Target, an ABM domain-containing protein from Kribbella: MGILVRAEFVVRDGVEQEFAAAVRALLGRVAEEAGTLRYDWFRGPGYVVALEEYADSAAVLAHQEHVGDVLAQVFELAELTVLQVHGEVSPELRELLDSMPMAEVFPPLG

Starting design, an 82-residue minibinder: SGIRRLELEITEDRIVLRAEYVPRRGGRPEVLEYEGPLDDPEEAERAAEDIAERLLALAESDIERALAAGFLSYVKYRLRRR

Here is the predicted structure of the unmutated complex.
């Protein structure tokens, strides 16, 4: 069963172009990732939304490792304020999410 | 190993920051904590900056650096919106 992620970022005032460049870098990296099935960005009212789909927990972890340097740049340009992770998360992915205080996990309904 | 836990709790009058780092080569986990009143948000921000700085010094991967930066950014966001 796959993993679906919804994230919200509040972009800091004055750095929208730098943030957009970081997103383009993420999109370029994602193109190399077999386990990242969907990685789409949308504008919301005062924030930006990412909708992501991964084959499984291992794919999420591989993505995070692969783009860690760009993610560090993103966190200097925007605040990650919502992270909603849907699916059956592995113990290793749970451990990563325990290091992200905005993260919420939603197990499958049945 | 690595960053095991990054916690933020904000109540009506208190903030708690907690980070735990486990060395890859064994040894005791390093626990970094702050607890204080919300009426001095600059003190809480400074504590978050100190914690993030220590985590960056311990970090051995880009994702660990990202987690430390994300934690600091989120704490500042939460303090400025309360």

The site spanned the target's helical stretches Q64–E76 and E95–S99, the strand at E79–T81 and the loop at M100–M102. The binder's second helix, from D62 to Y77, lay across this surface, while its N-terminal loop met target E95, D98 and S99. All structures and outcomes here came from computational prediction, and none from experiment.

## Candidate 1: G70M

G70M raised predicted binding by a wide margin. In the binder's second helix, glycine had only grazed target F75, whereas methionine lay against F75, L80, M100 and M102. Filling this hydrophobic patch probably outweighed the loss of the N-terminal loop's hydrogen bonds to target D98 and S99. This became the baseline.

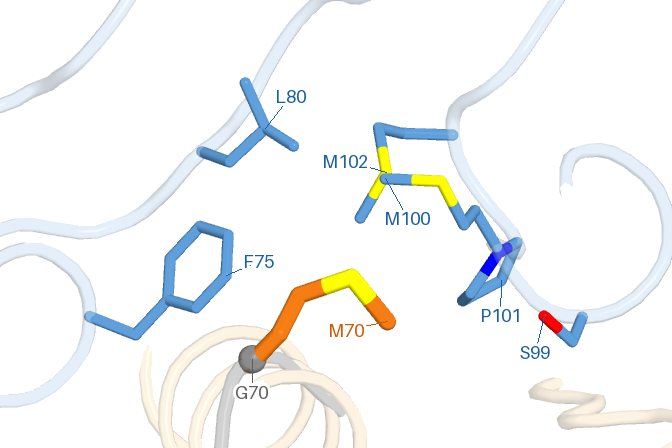
G70M beside target F75, L80, M100 and M102, with the old side chain gray, the new one orange and target residues blue. Dashes in these pictures mark polar contacts in a single prediction; some don't hold up in repeat predictions, and the text doesn't count them.

## Candidate 2: D62E

When D62E was made, predicted binding went down sharply. Binder D62, early in the second helix, sat against target G68 and D69, close to the latter's negative charge. Glutamate touched the same residues without that close approach of like charges, so the contacts did not explain the loss. The baseline stood.

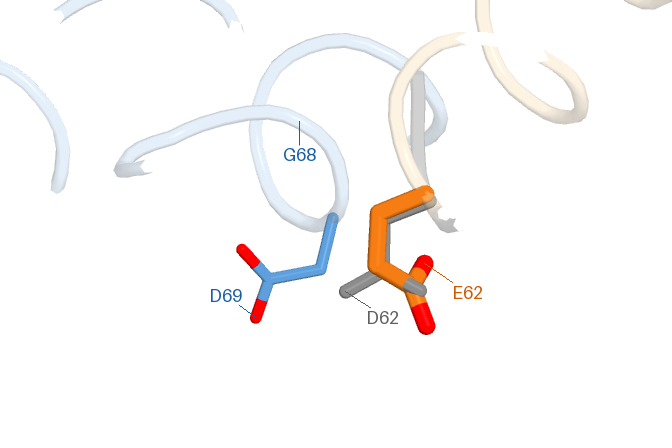
D62E with target G68 and D69.

## Candidate 3: M70Q

After M70Q, the binder showed a large loss in predicted affinity relative to the baseline. Glutamine still touched target F75 and hydrogen-bonded to the S99 backbone, but gave up L80, M100 and M102. New hydrogen bonds also linked binder L6 to target D98 and binder S73 to target R12. These polar gains apparently could not replace the hydrophobic contact, and M70 stayed.

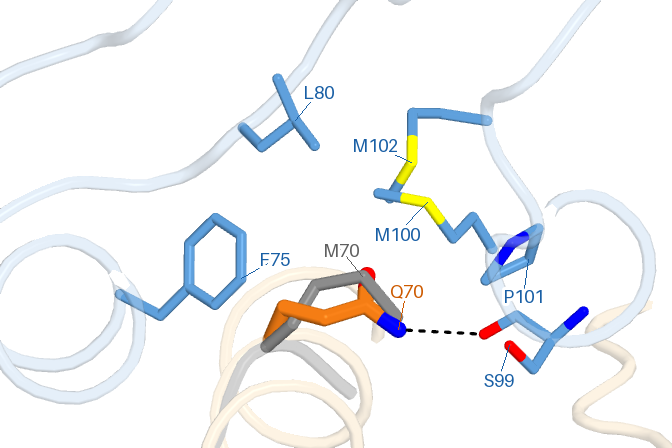
M70Q among target F75, L80, S99, M100 and M102.

## Candidate 4: Y74S

With Y74S introduced, computed affinity fell steeply. The tyrosine, one helical turn beyond binder M70, had rested against target T81, P101 and M102, while serine made no lasting contact. The binder also moved on the target, and its R4 lost the salt bridge to target E95. The large ring probably helped hold the helix in place, and it was retained.

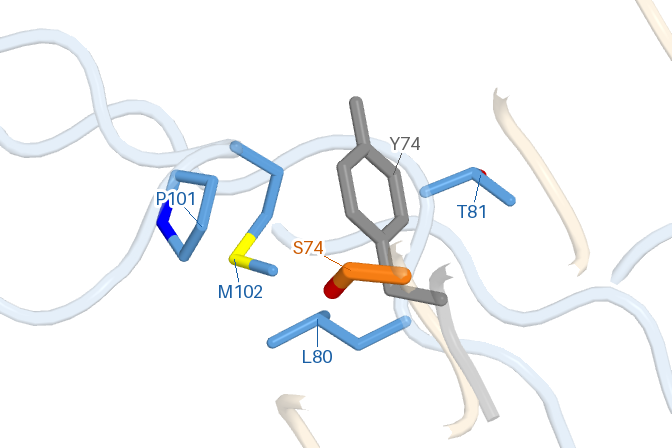
Y74S near target T81, P101 and M102.

## Candidate 5: L6I/A66G

Bearing L6I/A66G, the binder was predicted to bind less strongly. In its N-terminal loop, isoleucine touched target S99 as leucine had. In the helix, A66 had nestled against target L71, A72 and F75, but glycine only brushed the last two, and binder L67 lost target L96. Removing the methyl group and loosening the helix was a plausible cause, though the substitutions were not separated. Neither was kept.

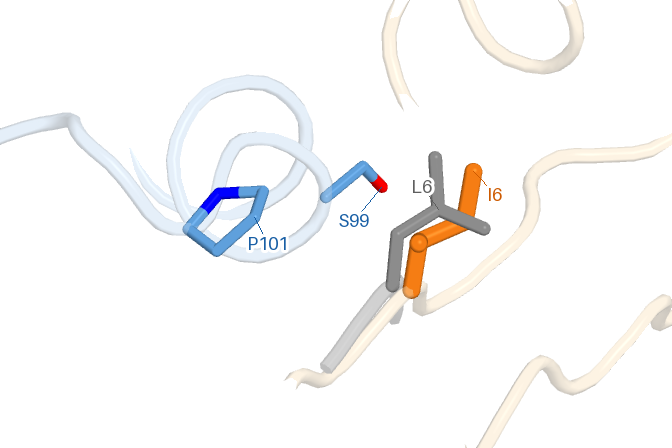
L6I beside target S99 and P101.

## Candidate 6: A69K

The A69K variant, modelled with the target, appeared to be a stronger binder. Alanine, next to M70 in the binder's helix, had made only glancing contact with target A72, F75 and E76. Lysine lay along A72 and E76 and formed a salt bridge with E76. Its long, positively charged side chain seemed well matched to this acidic edge of the site. The baseline now carried A69K/G70M.

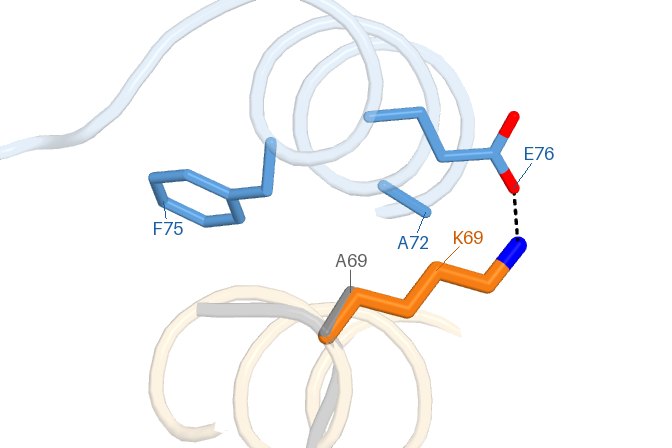
A69K with target A72, F75 and E76.

## Candidate 7: D62R/K69F

For D62R/K69F, predicted binding moved strongly downward. Binder R62 formed a salt bridge with target D69 and hydrogen bonds to the E65 and H66 backbone, but came close to the positive charge of target R29. Binder F69 still touched target A72 and E76, without a salt bridge. Either the new repulsion or the lost charge pair could have contributed, and both substitutions were dropped.

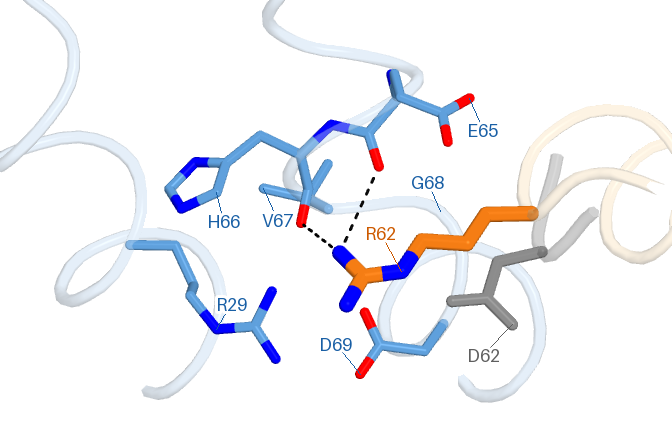
D62R among target R29, E65, H66, G68 and D69.

## Candidate 8: S1L/L6A

When S1L/L6A was made, predicted binding stayed about where it was. The binder's first residue, previously free of the target, reached L96 as leucine. Binder A6 kept the contact with target S99 and made a backbone hydrogen bond with D98, and binder I3 also met S99. These extra loop contacts brought no clear net benefit, so the baseline was unchanged.

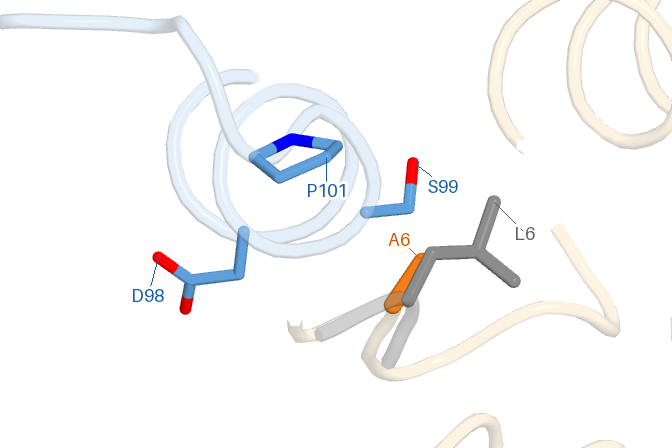
L6A near target D98, S99 and P101.

## Candidate 9: F71L

After F71L, the binder showed lower predicted affinity than the baseline. F71, in the second helix, only skimmed target P101, and leucine had no stable contact at all. Neighbouring binder M70 also lost target L80. The ring may therefore have mattered by supporting the helix and positioning the methionine. F71 was kept.

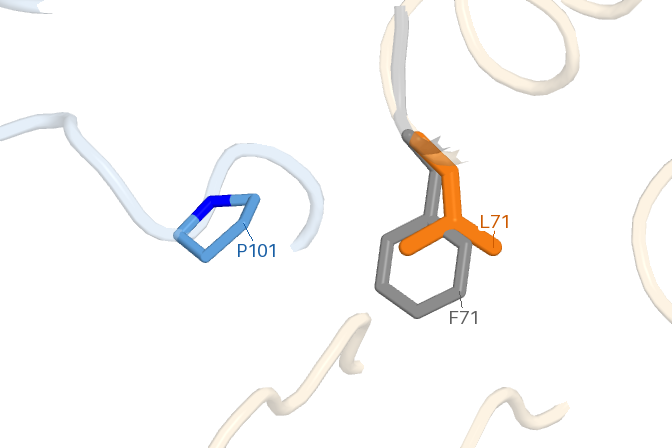
F71L beside target P101.

## Candidate 10: R5V/I63E

With R5V/I63E introduced, computed affinity dropped a long way. In the binder's loop, R5 had grazed target D98 and S99, whereas valine met L96. In the helix, I63 had touched target Q64, whereas glutamate met A58. The binder settled differently, and its L6, A66 and Y77 lost target S99, L71 and E79, respectively. This broad disruption could not be assigned to either substitution, and neither was carried forward.

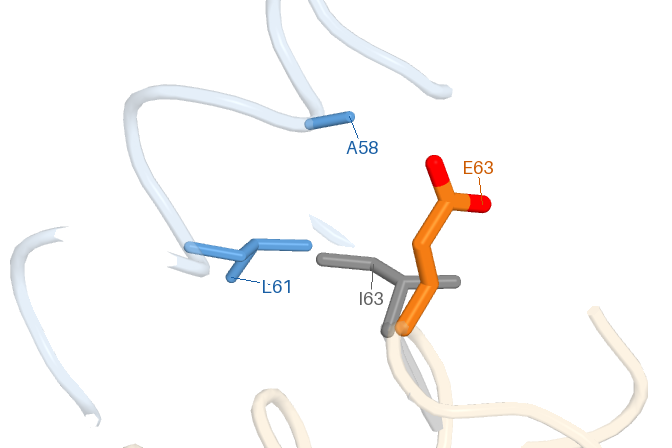
I63E near target A58 and L61, with the old binder laid onto the new pose.

## Candidate 11: L6K/A66N

Bearing L6K/A66N, the binder was expected to hold the target less tightly. Binder K6 kept target S99 and added the backbone hydrogen bond with D98. Binder N66 hydrogen-bonded to the target's G68 backbone and touched A72 and F75, but no longer L71. Nearby, binder K69 stopped lying against target A72 and E76. A polar amide may have fitted poorly in the alanine's hydrophobic seat, although it was not tested alone. The baseline remained.

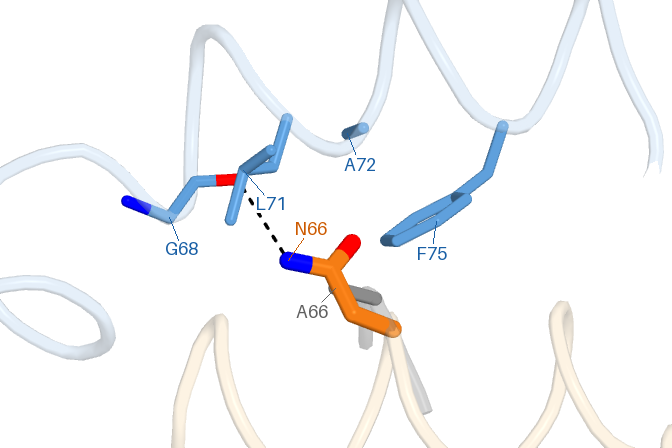
A66N among target G68, L71, A72 and F75.

## Candidate 12: L6S/A66F

The modelled L6S/A66F variant looked like a much weaker binder. Binder S6 hydrogen-bonded to the backbone of target D98 and S99. Binder F66 retained only target F75 from the alanine's contacts, and binder D62 came away from target G68 and D69. The bulky ring may have pushed this end of the helix off the surface, but a cost from serine could not be excluded. Both were discarded.

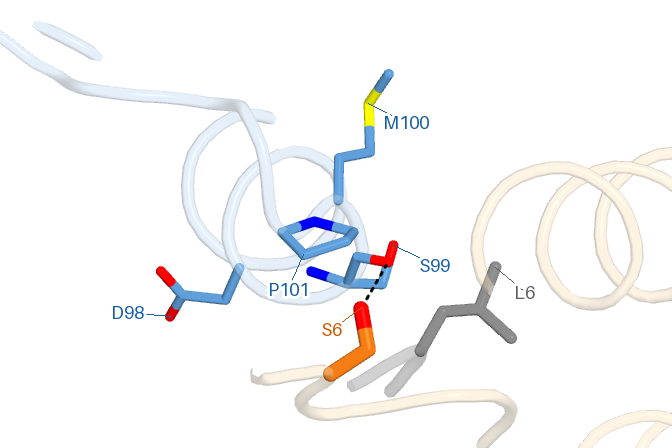
L6S beside target D98, S99, M100 and P101.

## Candidate 13: D62P/M70Q

For D62P/M70Q, the predicted direction was steeply downward. Binder P62 left target G68 and D69 and only grazed A72. Binder Q70 hydrogen-bonded to the backbone of target F75, A78 and L80, but lost M100 and M102. Binder I63, A66 and L67 also lost target Q64, L71 and L96, respectively. M70Q had already been costly alone, so proline's share was unclear. The baseline held.

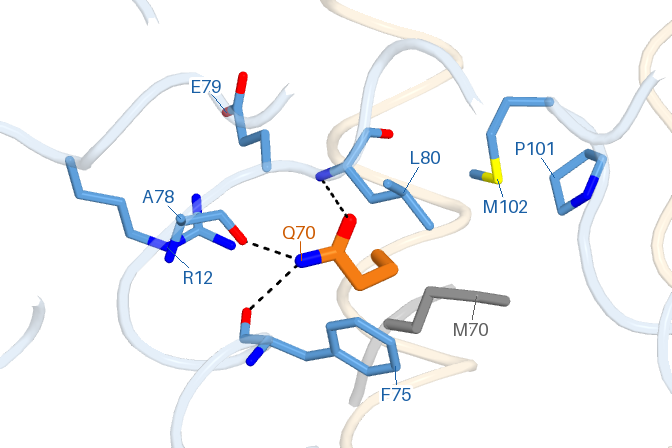
M70Q near target F75, A78, E79, L80 and M102.

## Candidate 14: R81D

When R81D was made, predicted binding stayed essentially level. At the far end of the binder's second helix, arginine had only brushed target V10, and aspartate made no persistent contact. Tolerance of a charge reversal suggested that this position lay outside the working interface. The substitution was not adopted.

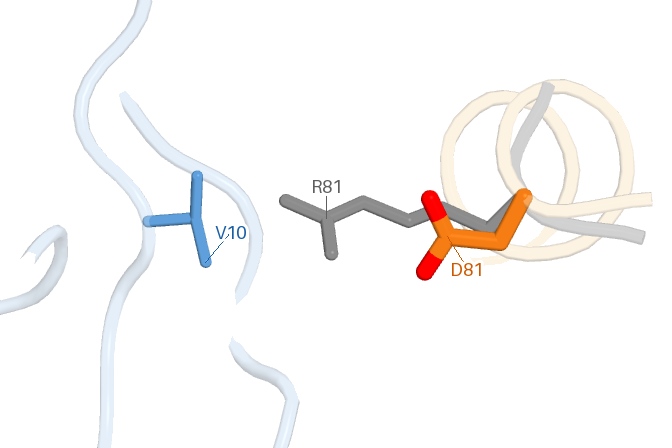
R81D near target V10.

## Candidate 15: A66W/K69R

After A66W/K69R, the binder showed a loss in predicted affinity. Binder W66 kept the alanine's partners and added target Q64, G68 and M100, while binder R69 preserved the salt bridge to target E76. However, binder M70 lost target L80, and binder D62 lost target D69. Tryptophan may have gained its contacts by displacing its neighbours, though arginine's effect was not isolated. A66 and K69 stayed.

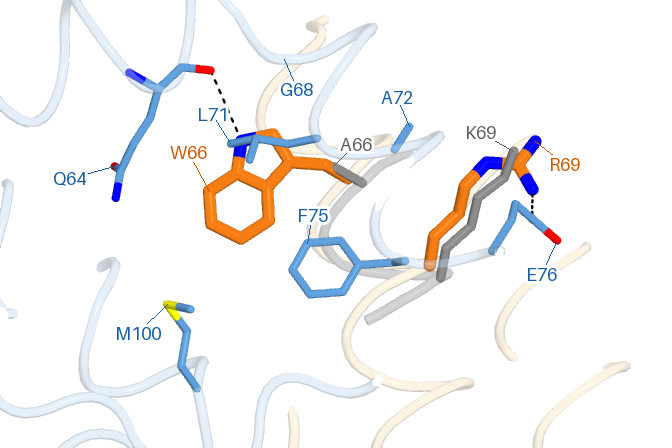
A66W/K69R with target Q64, G68, L71, A72, F75, E76 and M100.

## Candidate 16: L6A/L8V

With L6A/L8V introduced, computed affinity rose. Binder A6 kept target S99, reached P101 and made the backbone hydrogen bond with D98. In the binder's first strand, L8 had only skimmed target P101, whereas valine sat against it. The smaller side chains may have let this segment lie closer to the target. L6A had been neutral alongside S1L, which hinted at a role for V8 or the combination, but neither was tested singly. Both joined the baseline.

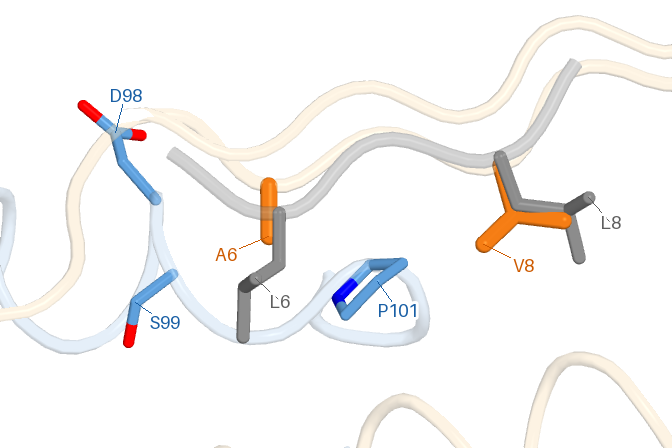
L6A/L8V beside target D98, S99 and P101.

## Candidate 17: K69W

Bearing K69W, the binder was predicted to bind far less strongly. Tryptophan touched target E76 but lost A72 and the salt bridge. Binder S73 gained hydrogen bonds to target R12 and the F75 backbone, while binder A6 lost target P101. As with the earlier phenylalanine, an uncharged ring seemed a poor replacement for lysine opposite the target's glutamate. K69 was retained.

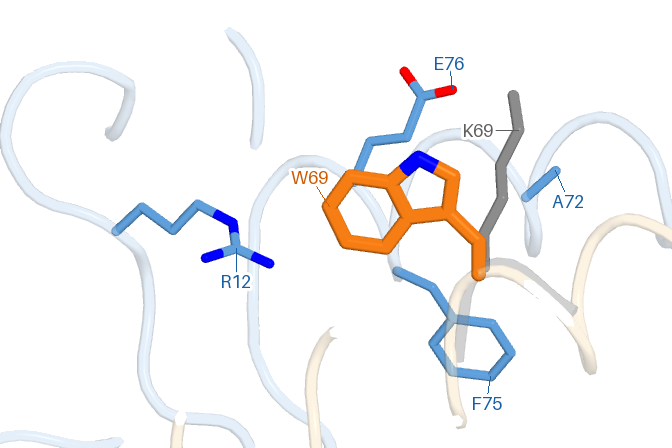
K69W with target R12, A72, F75 and E76.

## Candidate 18: M70S

In the modelled complex, M70S seemed to weaken binding. Serine kept only target F75, leaving L80, M100 and M102 untouched. Like glycine and glutamine, it probably failed to cover the hydrophobic patch as methionine did, and the baseline was left as it was.

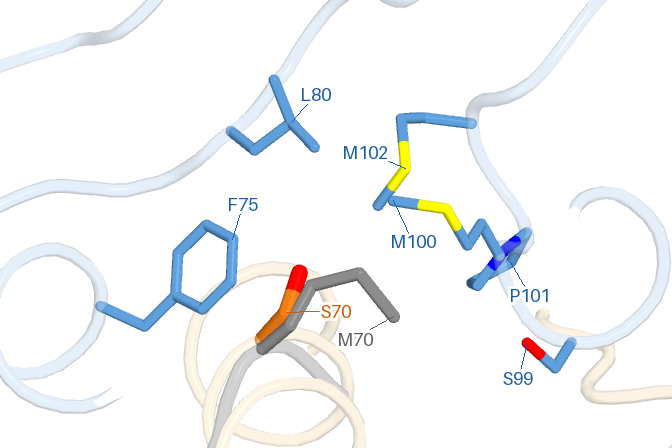
M70S among target F75, L80, M100 and M102.

## Final design

The best design was candidate 16, carrying L6A/L8V/A69K/G70M. It had a confidently modelled interface and was predicted to bind far better than the start.

Final sequence: SGIRRAEVEITEDRIVLRAEYVPRRGGRPEVLEYEGPLDDPEEAERAAEDIAERLLALAESDIERALAKMFLSYVKYRLRRR

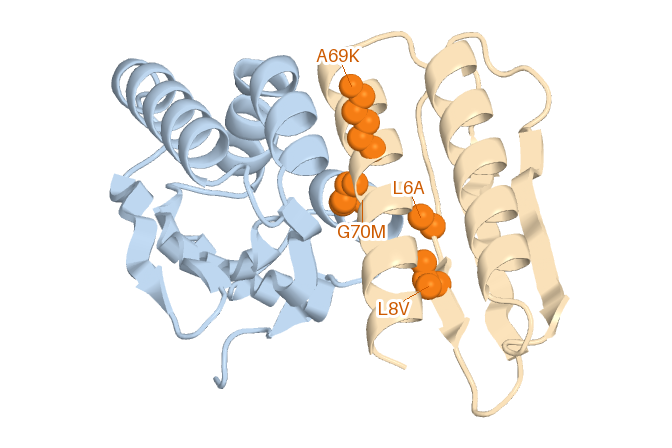
The whole final complex, with the target pale blue, the binder pale orange and the side chains that differ from the start as orange spheres.

## What the target wants

The predictions favored a helix with a long hydrophobic side chain at binder position 70, where methionine covered target F75, L80, M100 and M102. They also favored tyrosine at 74 against target T81, P101 and M102, phenylalanine at 71, and lysine at 69 paired with target E76. Alanine suited binder position 66, facing target L71, A72 and F75, although its alternatives were all tested alongside other substitutions.

Around this core, the small hydrophobic pair A6 and V8 was favored against target P101. Binder R4 and R80 formed salt bridges with target E95 and E79, and binder L67 and Y77 added surface contact, but none of these was varied. Aspartate was preferred at 62 despite the nearby target D69, for reasons the contacts left unclear.

The predictions argued against polar or tiny residues at binder position 70, shrinking 71 or 74, and aromatic rings at 69 or, less certainly, 66. Extra hydrogen bonds generally did not make up for lost hydrophobic contact at the centre of the site.